# A nanobody against a Hyphomicrobiales bacteriocin

The target is a bacteriocin from Hyphomicrobiales, possibly a single domain of it.

Target sequence: MRNLKSQLQLLALTSLATLTGSFYALADPANLTADEINDMMSGNSIHGFFPDGVTEYKQNNHADGFAVVVVKGDKIRNIPWEAVEINGTGQYCEDWSGDGWGKLCFTVTRENPAKPIFTNAKGKANAQNWSEGFVDLNFAD

Starting nanobody, numbered sequentially along the chain: EVQLVESGGGLVQAGGSLRLSCVASGITKPSFMQAWYRQPPGNERDWVATIIMGATRYADSVKGRFTVSRDNAKNTLYLQMNSLEPEDTATYYCWDFNDDIWGQGTLVTVSS

The two are predicted to dock like this:
């Protein structure tokens, strides 16, 4: 009988670790590939807040490469988006050049499927609420 | 390298007005989103106002009294503060989303 550190820690060994020794690695969440980002976003929606913690927005990402974006209290926008490989890493990009802000690109991790984390080039991470399918872009009240 | 410098703080009597400026230097493109925060003496930093793409947002405590605006040609963010109250006494900071940087702050003191 093998007693590792504790009976509760044995739950982390998973059934895949049935060998003579058990190895556990703690790793950061893996960045999604461009294909995984495209599958996550195409035909689906994001509802959340900008990094200020108070500016609410919703968006529906169409598979044709445009997102319909509404920032609460502002005009509706159609923003080009894509998932691409940049320097060997999948990134979600939006092209805000029509508003003078250029292309914004993010790496994506998705430990919680409903709360993907988008991280910008400066390392600022922001979790957003993801939903399958499109959402109503109107803000109540 | 981008830097933010706030100015326009000072001592003002209750009911008075001040305009704060935040000048960005070293910027290579217009900022997508900028905000004002304030830190009252002995307290945590609180959100005041945000400007993003042309939409503005305000904390309830300042709504109707403060106005955030910006002049992209001058790379300057403004906060117009009217009907000031002693509770508005704080160090005011500007924040830039694109570079995730803060200014060093400008002190506003509102006397009763």
């Amino acid at each position: 009988m093998r007693n590792l550190k504790s009976q509760l820690q044995l739950l982390a060994l998973t059934s895949l670790a049935t060998l003579t020794g058990s190895f556990y690695a703690l790793a950061d969440p893996a960045n999604l590939t461009a294909d995984e980002i495209n599958d996550m976003m195409s035909g689906n929606s994001i509802h959340g807040f900008f990094p200020d913690g108070v500016t609410e927005y919703k968006q529906n990402n169409h598979a044709d490469g445009f997102a319909v974006v509404v920032v609460k209290g502002d005009k509706i926008r159609n923003i080009p988006w894509e998932a691409v490989e940049i320097n060997g890493t999948g990134q979600y990009c939006e092209d805000w050049s029509g508003d003078g802000w250029g292309k914004l690109c993010f790496t994506v991790t998705r430990e919680n499927p409903a709360k993907p984390i988008f991280t910008n080039a400066k390392g600022k991470a922001n979790a957003q609420n993801w939903s399958e399918g499109f959402v109503d872009l109107n803000f109540a009240d | 390298e981008v830097q933010l410098v706030e100015s326009g703080g000072g001592l003002v009597q209750a009911g008075g007005s001040l305009r704060l400026s935040c000048v960005a230097s070293g910027i290579t493109k217009p900022s997508f989103m900028q905000a004002w925060y304030r830190q009252p003496p002995g307290n945590e930093r609180d959100w005041v106002a945000t400007i993003i793409m042309g939409a503005t947002r305000y904390a309830d405590s300042v709504k109707g009294r403060f106005t955030v605006s910006r002049d992209n040609a001058k790379n300057t963010l403004y906060l117009q503060m009217n009907s000031l109250e002693p509770e508005d006494t704080a160090t005011y900071y500007c924040w830039d989303f694109n570079d995730d940087i803060w200014g060093q702050g400008t002190l506003v003191t509102v006397s009763s």

Every structure here is a computed model of target and binder together, so the binding outcomes are predictions rather than measurements.

## The loops and the target's aromatic residues

What happens if the binder takes S31→R + F97→W, enlarging a side chain in both CDR1 and CDR3? Predicted binding is reduced. In the starting design, S31 forms a backbone hydrogen bond with target W101, and F97 rests against target P51. The variant cannot be placed reliably, so its new contacts are unknown. The larger indole may crowd the proline, but either substitution could be responsible. The starting design remains the running best.

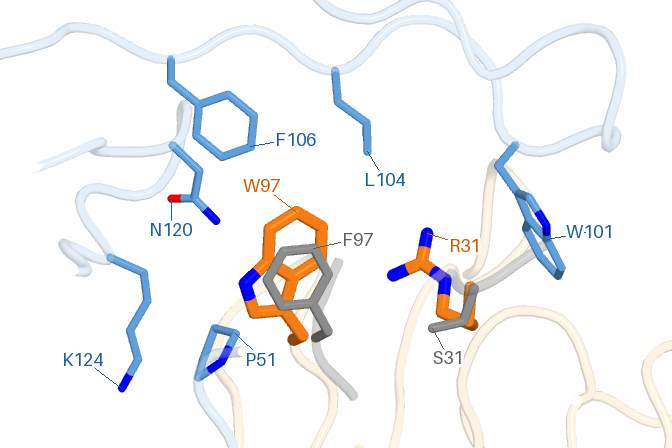
Binder F97→W + S31→R near target P51, W101 and F106, with old side chains in gray, new ones in orange and target residues in blue. Only one of the repeated predictions is pictured each time, with dashes for its possible hydrogen bonds; a bond that most other predictions lack is treated as absent in the text.

How does CDR2 respond to T50→W + I52→F + M53→L? The combination is expected to hurt binding and is dropped. Binder T50 hydrogen-bonds to target D52, binder I52 lies against target F50 and T55, and binder M53 reaches target V71, R77, W96 and W101. The variant has no dependable placement. Removing the threonine hydroxyl while adding two rings could spoil a close fit, though the three effects cannot be separated.

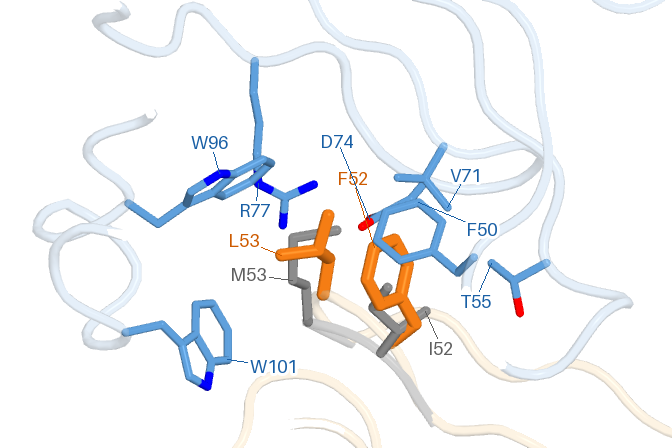
Binder M53→L + I52→F, superimposed on the earlier design, with target F50, T55, W96 and W101.

What about F32→S + M33→I in CDR1, together with R57→E in CDR2? Affinity is expected to fall, so the starting design stays. Binder F32 nestles among target F50, W96, W101 and L104, binder M33 covers target F50 and P51, and binder R57 hydrogen-bonds to the backbone of target K72. The model cannot settle on an arrangement for the variant. Serine would leave much of that hydrophobic patch uncovered, and glutamate cannot donate a hydrogen bond as arginine does. Both are plausible costs, but neither is isolated here.

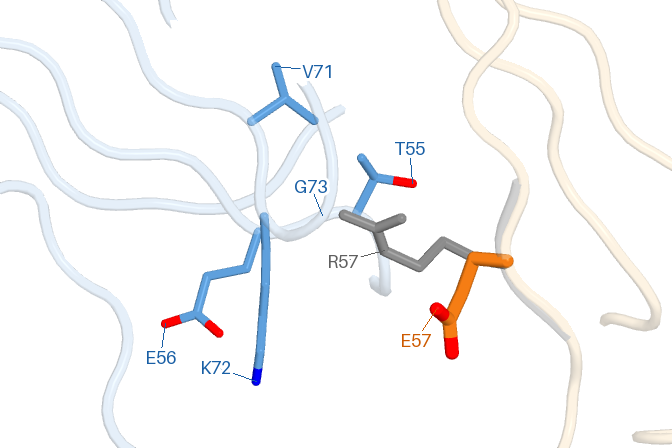
Binder R57→E, superimposed on the earlier design, beside target T55, V71 and K72.

## CDR3 and the target's lysines

Does it matter if CDR3 takes D99→E + D100→N, lengthening one acid and neutralizing the next? Predicted binding is improved, and the pair enters the running best. Binder E99 keeps the salt bridge that D99 made with target K122. Binder N100 gives up the aspartate's salt bridge with target K124, but lies against both lysines and hydrogen-bonds to the backbone of K122.

The neighbors shift too. Binder W95 now touches target K124, and binder F97 gains contact with target F106 and a backbone hydrogen bond with target N120, while binder I52 loses target T55. An amide can donate a hydrogen bond where a carboxylate cannot, which may help seat the loop, but the credit belongs to the pair.

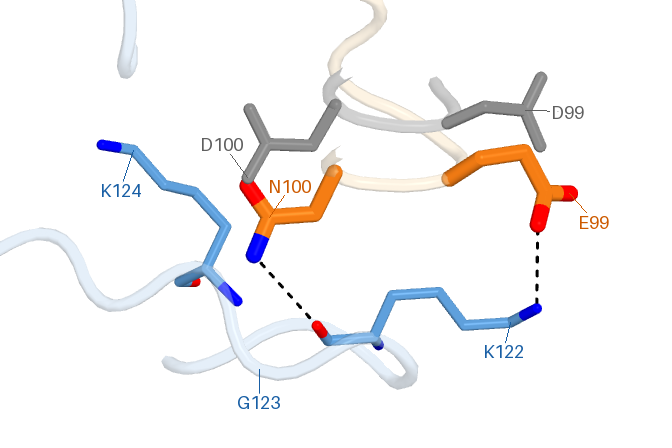
Binder D100→N + D99→E beside target K122, G123 and K124.

Can the same loop take an aromatic ring, with N100→Y? This substitution is expected to reduce affinity sharply and is not kept. The asparagine fits against target K122 and K124 and bonds to the K122 backbone, whereas the tyrosine variant finds no convincing pose. The likely reading is that this spot suits a short polar group, and a tyrosine holds its hydroxyl too far out to take over the bond.

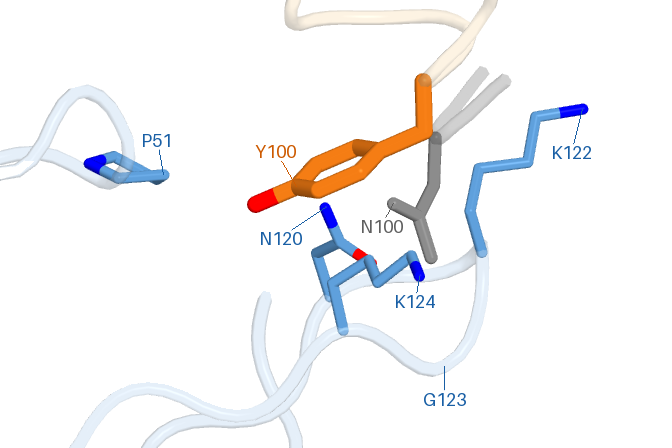
Binder N100→Y near target P51, K122 and K124.

What does an extra negative charge in CDR3 do, with N98→E? Predicted binding is essentially unchanged, and the running best keeps N98. The asparagine only brushes target N120 and K122, and the glutamate instead leans against target L104. A leucine offers the carboxylate no charged partner, so this is probably an exchange of one minor contact for another.

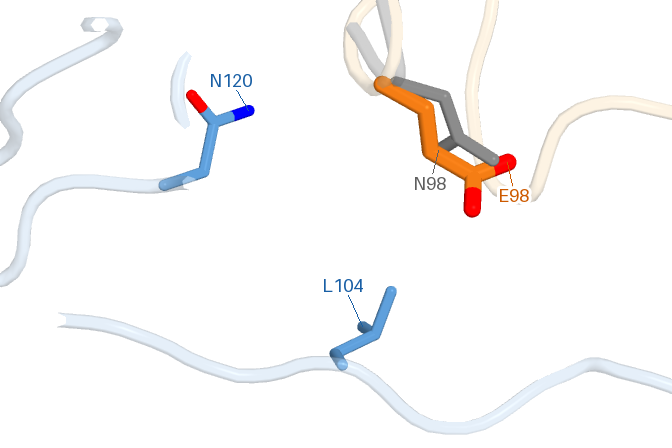
Binder N98→E with target L104 and N120.

## Across the three loops

What if that glutamate comes with changes in CDR1 and CDR2, as S31→R + A55→V + N98→E? Together they are expected to enhance affinity, and all three are carried forward. Binder V55 sits against target D74, which the alanine hardly reached, and binder E98 again meets target L104. Binder R31 only grazes target W101, as the serine does by this stage. Framework Y37 of the binder loses its hydrogen bond to the backbone of target D52.

Since N98→E makes little difference alone, the gain probably involves the other substitutions. The fuller contact made by valine is the most visible explanation, although this step does not isolate it.

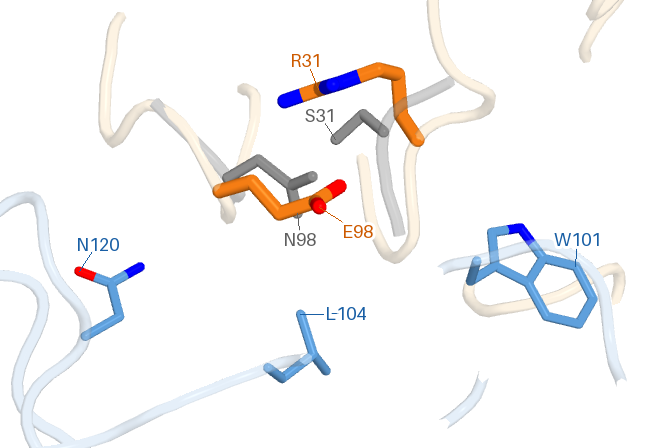
Binder N98→E + S31→R with target W101, L104 and N120.

How do two aromatic side chains fare in CDR2, with M53→W + R57→Y? Predicted binding is reduced, and the running best stands. Binder W53 touches the same target residues as the methionine: R77, W96 and W101. Binder Y57 keeps contact with target T55 and adds target V71, but loses the arginine's hydrogen bond to the K72 backbone. Binder Y37 regains its bond to target D52, yet that does not offset the change. The lost bond to K72 may matter, or a rigid indole may fit less comfortably than a flexible methionine.

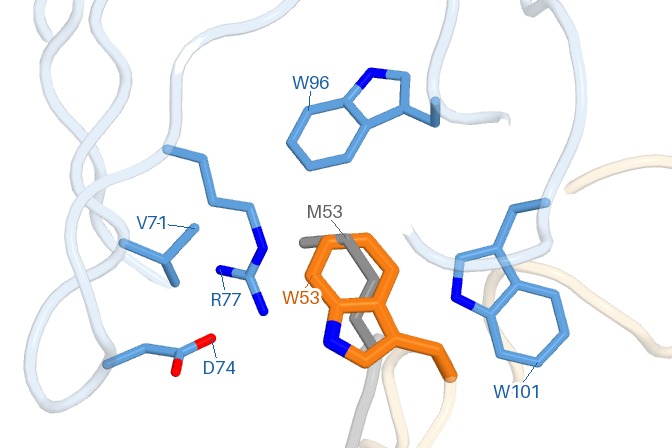
Binder M53→W among target R77, W96 and W101.

Suppose CDR3 becomes less polar, with F97→I + E99→F + N100→G: what follows? A large loss of affinity is predicted, and the variant is set aside. In the running best, binder F97 lies among target P51, F106, N120 and K124, while binder E99 and N100 hold target K122 by its charge and its backbone. The variant's position is too uncertain to read new contacts from. It removes the ring, the charge and the amide at once, and glycine may also loosen the loop, so there is no single culprit to name.

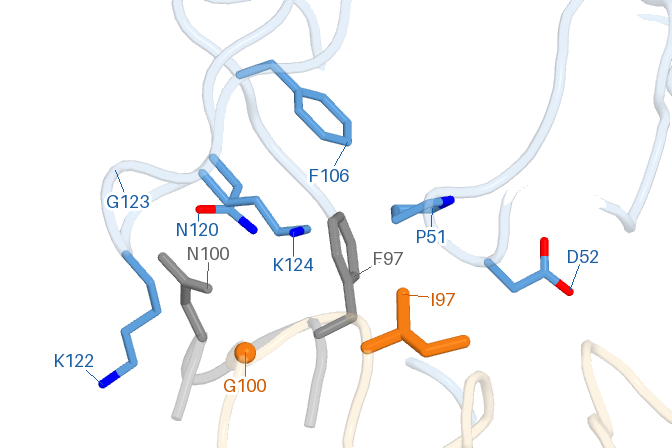
Binder F97→I + N100→G near target P51, F106, K122 and K124.

Where does R31→L + I52→V + V55→E, spanning CDR1 and CDR2, take the design? The set is expected to hurt binding and is not adopted. Binder L31 stays as marginal to target W101 as the arginine is, binder V52 keeps the isoleucine's contact with target F50, and binder M53 gains contact with F50 too. The conspicuous change is that binder E55 puts a negative charge close to target D74. Repulsion is a reasonable suspect, but a combined result cannot tell us what each substitution would do alone.

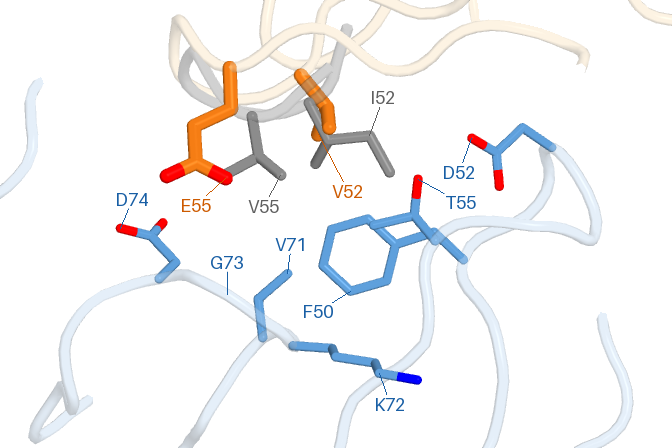
Binder I52→V + V55→E with target F50, T55 and D74.

## The CDR2 methionine and the CDR3 contacts

Can a polar side chain of similar length stand in for the CDR2 methionine, as in M53→Q? Predicted binding is greatly reduced, so methionine stays. Binder Q53 still lies against target W96 and W101, though it no longer reaches target R77. Chemistry probably matters more than that missing contact. Methionine's nonpolar thioether suits tryptophan rings, whereas an amide in the same place sheds water and gains no evident hydrogen bond in return.

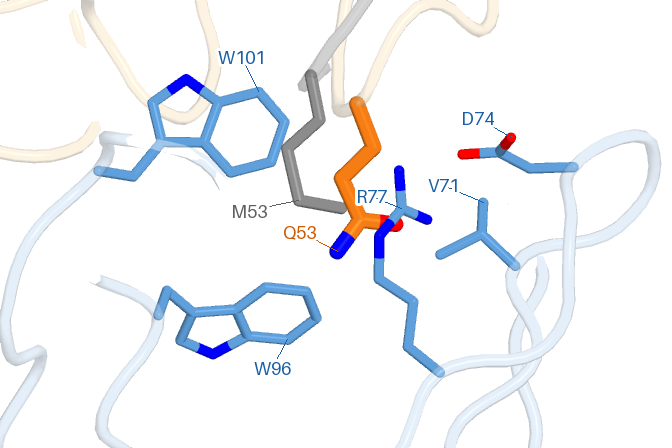
Binder M53→Q beside target R77, W96 and W101.

What of leucine there, paired with a neutral residue in CDR3, in M53→L + E99→N? This pair is expected to hurt binding badly and is discarded. Binder L53 keeps target W96 and W101 and trades R77 for V71. Binder N99 scarcely reaches target K122, and the salt bridge is gone. Losing that charge pair is an appealing explanation, but branched leucine may also fit the tryptophans less well than methionine.

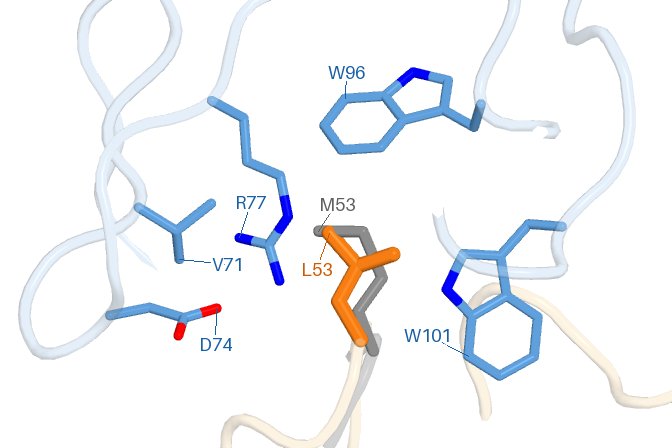
Binder M53→L among target V71, W96 and W101.

How does CDR3 take larger side chains at both 99 and 100, with E99→W + N100→Q? Predicted affinity drops steeply, leaving the running best as it is. The modelling gives no trustworthy picture of this complex. Tryptophan cannot replace the salt bridge from binder E99 to target K122. Glutamine keeps the amide of binder N100, but its extra carbon may carry that group past the K122 backbone.

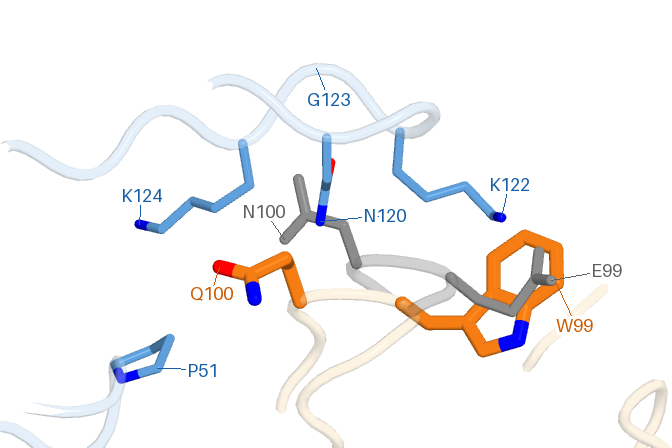
Binder N100→Q + E99→W near target K122, G123 and K124.

And if the tryptophan moves along CDR3, through W95→Q + N100→W? Predicted binding is much reduced, and neither substitution is kept. Binder W95 lies against target P51 and K124, while Q95 makes no lasting contact. Binder W100 takes over those same partners but loses the asparagine's hold on target K122. Binder F97 shifts toward target D52, giving up F106 and N120, including the backbone hydrogen bond. Covering the same target residues from another position apparently disturbs the rest of the loop.

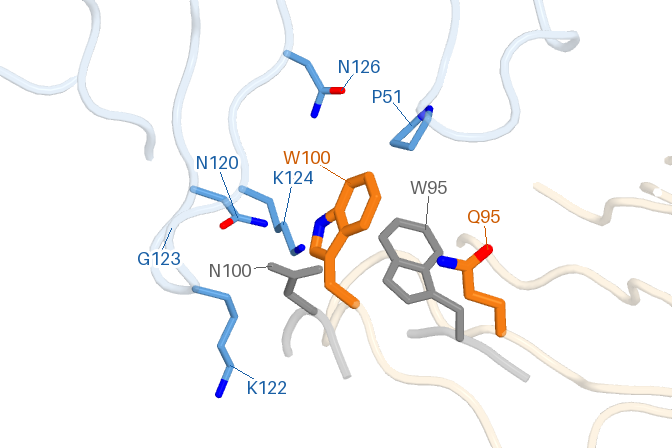
Binder N100→W + W95→Q with target P51, N120, K122 and K124.

## Position 52 in CDR2

What does I52→V do on its own, removing a single methyl group? It is expected to enhance affinity greatly, and it joins the running best. Binder V52 keeps target F50 and also touches target T55. Nearby, binder V55 gains target V71, while binder M53 lets go of target R77. The smaller side chain may let CDR2 settle more snugly, though these modest shifts do not fully explain so large an effect. The result also suggests that R31→L, V55→E or both masked a useful substitution in the earlier trio.

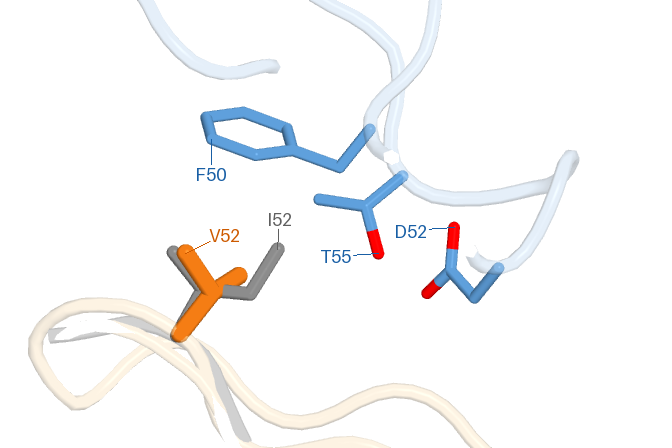
Binder I52→V with target F50, D52 and T55.

Does V52→T, which keeps the shape but swaps a methyl for a hydroxyl, make a difference? A large reduction in binding is predicted, so valine stays. Binder T52 keeps target F50, loses target T55 and forms a hydrogen bond with target D52. Meanwhile binder T50 loses its own bond to that aspartate, binder W47 loses contact with it, and binder F32 parts from target W96. New contacts from binder M53 to target F50 and from binder R57 to target T55 do not compensate. The added hydroxyl seems to compete for a partner that is already served, while making a nonpolar contact more polar.

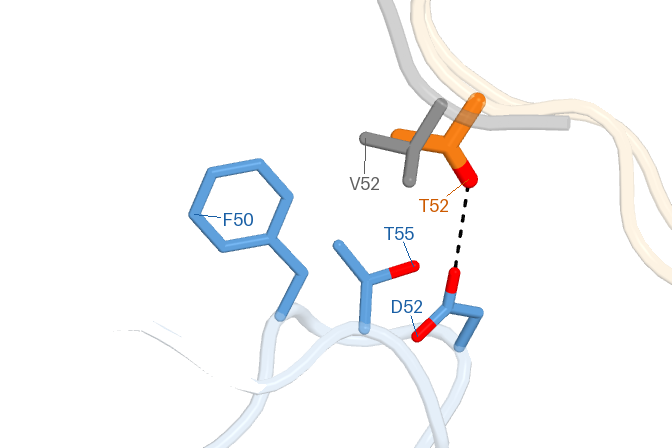
Binder V52→T with target F50, D52 and T55.

What about tyrosine in both CDR2 and CDR3, with V52→Y + W95→Y? The pair is expected to reduce affinity severely and is not retained. No reliable complex emerges to compare with binder V52 against target F50 and T55, or binder W95 against target P51 and K124. A ring is probably too large where valine outperforms even isoleucine, although the change at 95 may contribute.

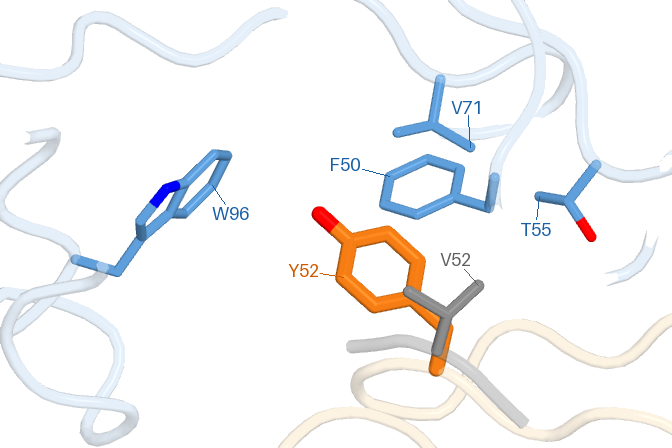
Binder V52→Y, superimposed on the earlier design, near target F50, T55 and W96.

## What the target asks of a binder

The best design overall carries S31→R + I52→V + A55→V + N98→E + D99→E + D100→N. Its predicted binding is greatly improved over the start, and its interface is modelled with confidence.

Final sequence: EVQLVESGGGLVQAGGSLRLSCVASGITKPRFMQAWYRQPPGNERDWVATIVMGVTRYADSVKGRFTVSRDNAKNTLYLQMNSLEPEDTATYYCWDFEENIWGQGTLVTVSS

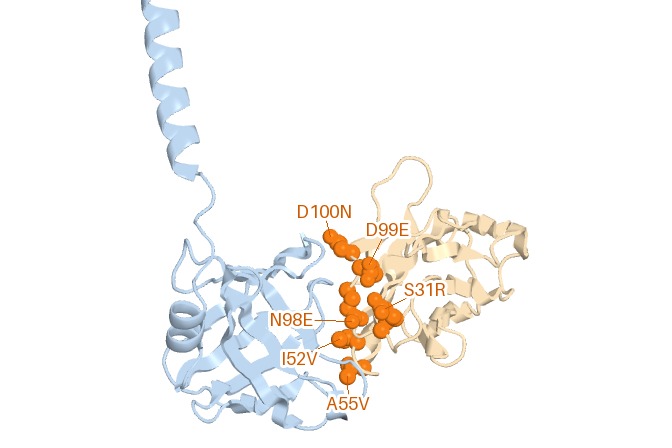
The whole final complex, with the target in pale blue, the binder in pale orange and side chains that differ from the start as orange spheres.

The predictions favor nonpolar side chains of the right size over target F50, P51, W96 and W101. Binder F32 and M33 cover much of this surface, and single substitutions give the clearest support to a small hydrophobic valine at 52 and to methionine over glutamine at 53. Around them, the favored design keeps binder T50 bonded to target D52, a neutral V55 beside target V71 and D74, and R57 bonded to the backbone of target K72.

In CDR3, the models favor aromatic W95 and F97 against target P51 and K124, an acid at binder 99 for target K122, and a short amide at binder 100 for that lysine's backbone. Binder positions 31 and 98 look more peripheral.

The predictions argue most directly against threonine at binder 52, glutamine at 53 and tyrosine at 100. Combined substitutions also caution against rings at 52, an acid at 55 facing target D74, and removing the charge at 99. Added bulk or an extra hydrogen bond is no guarantee of better predicted binding here, especially when it displaces a contact that already fits.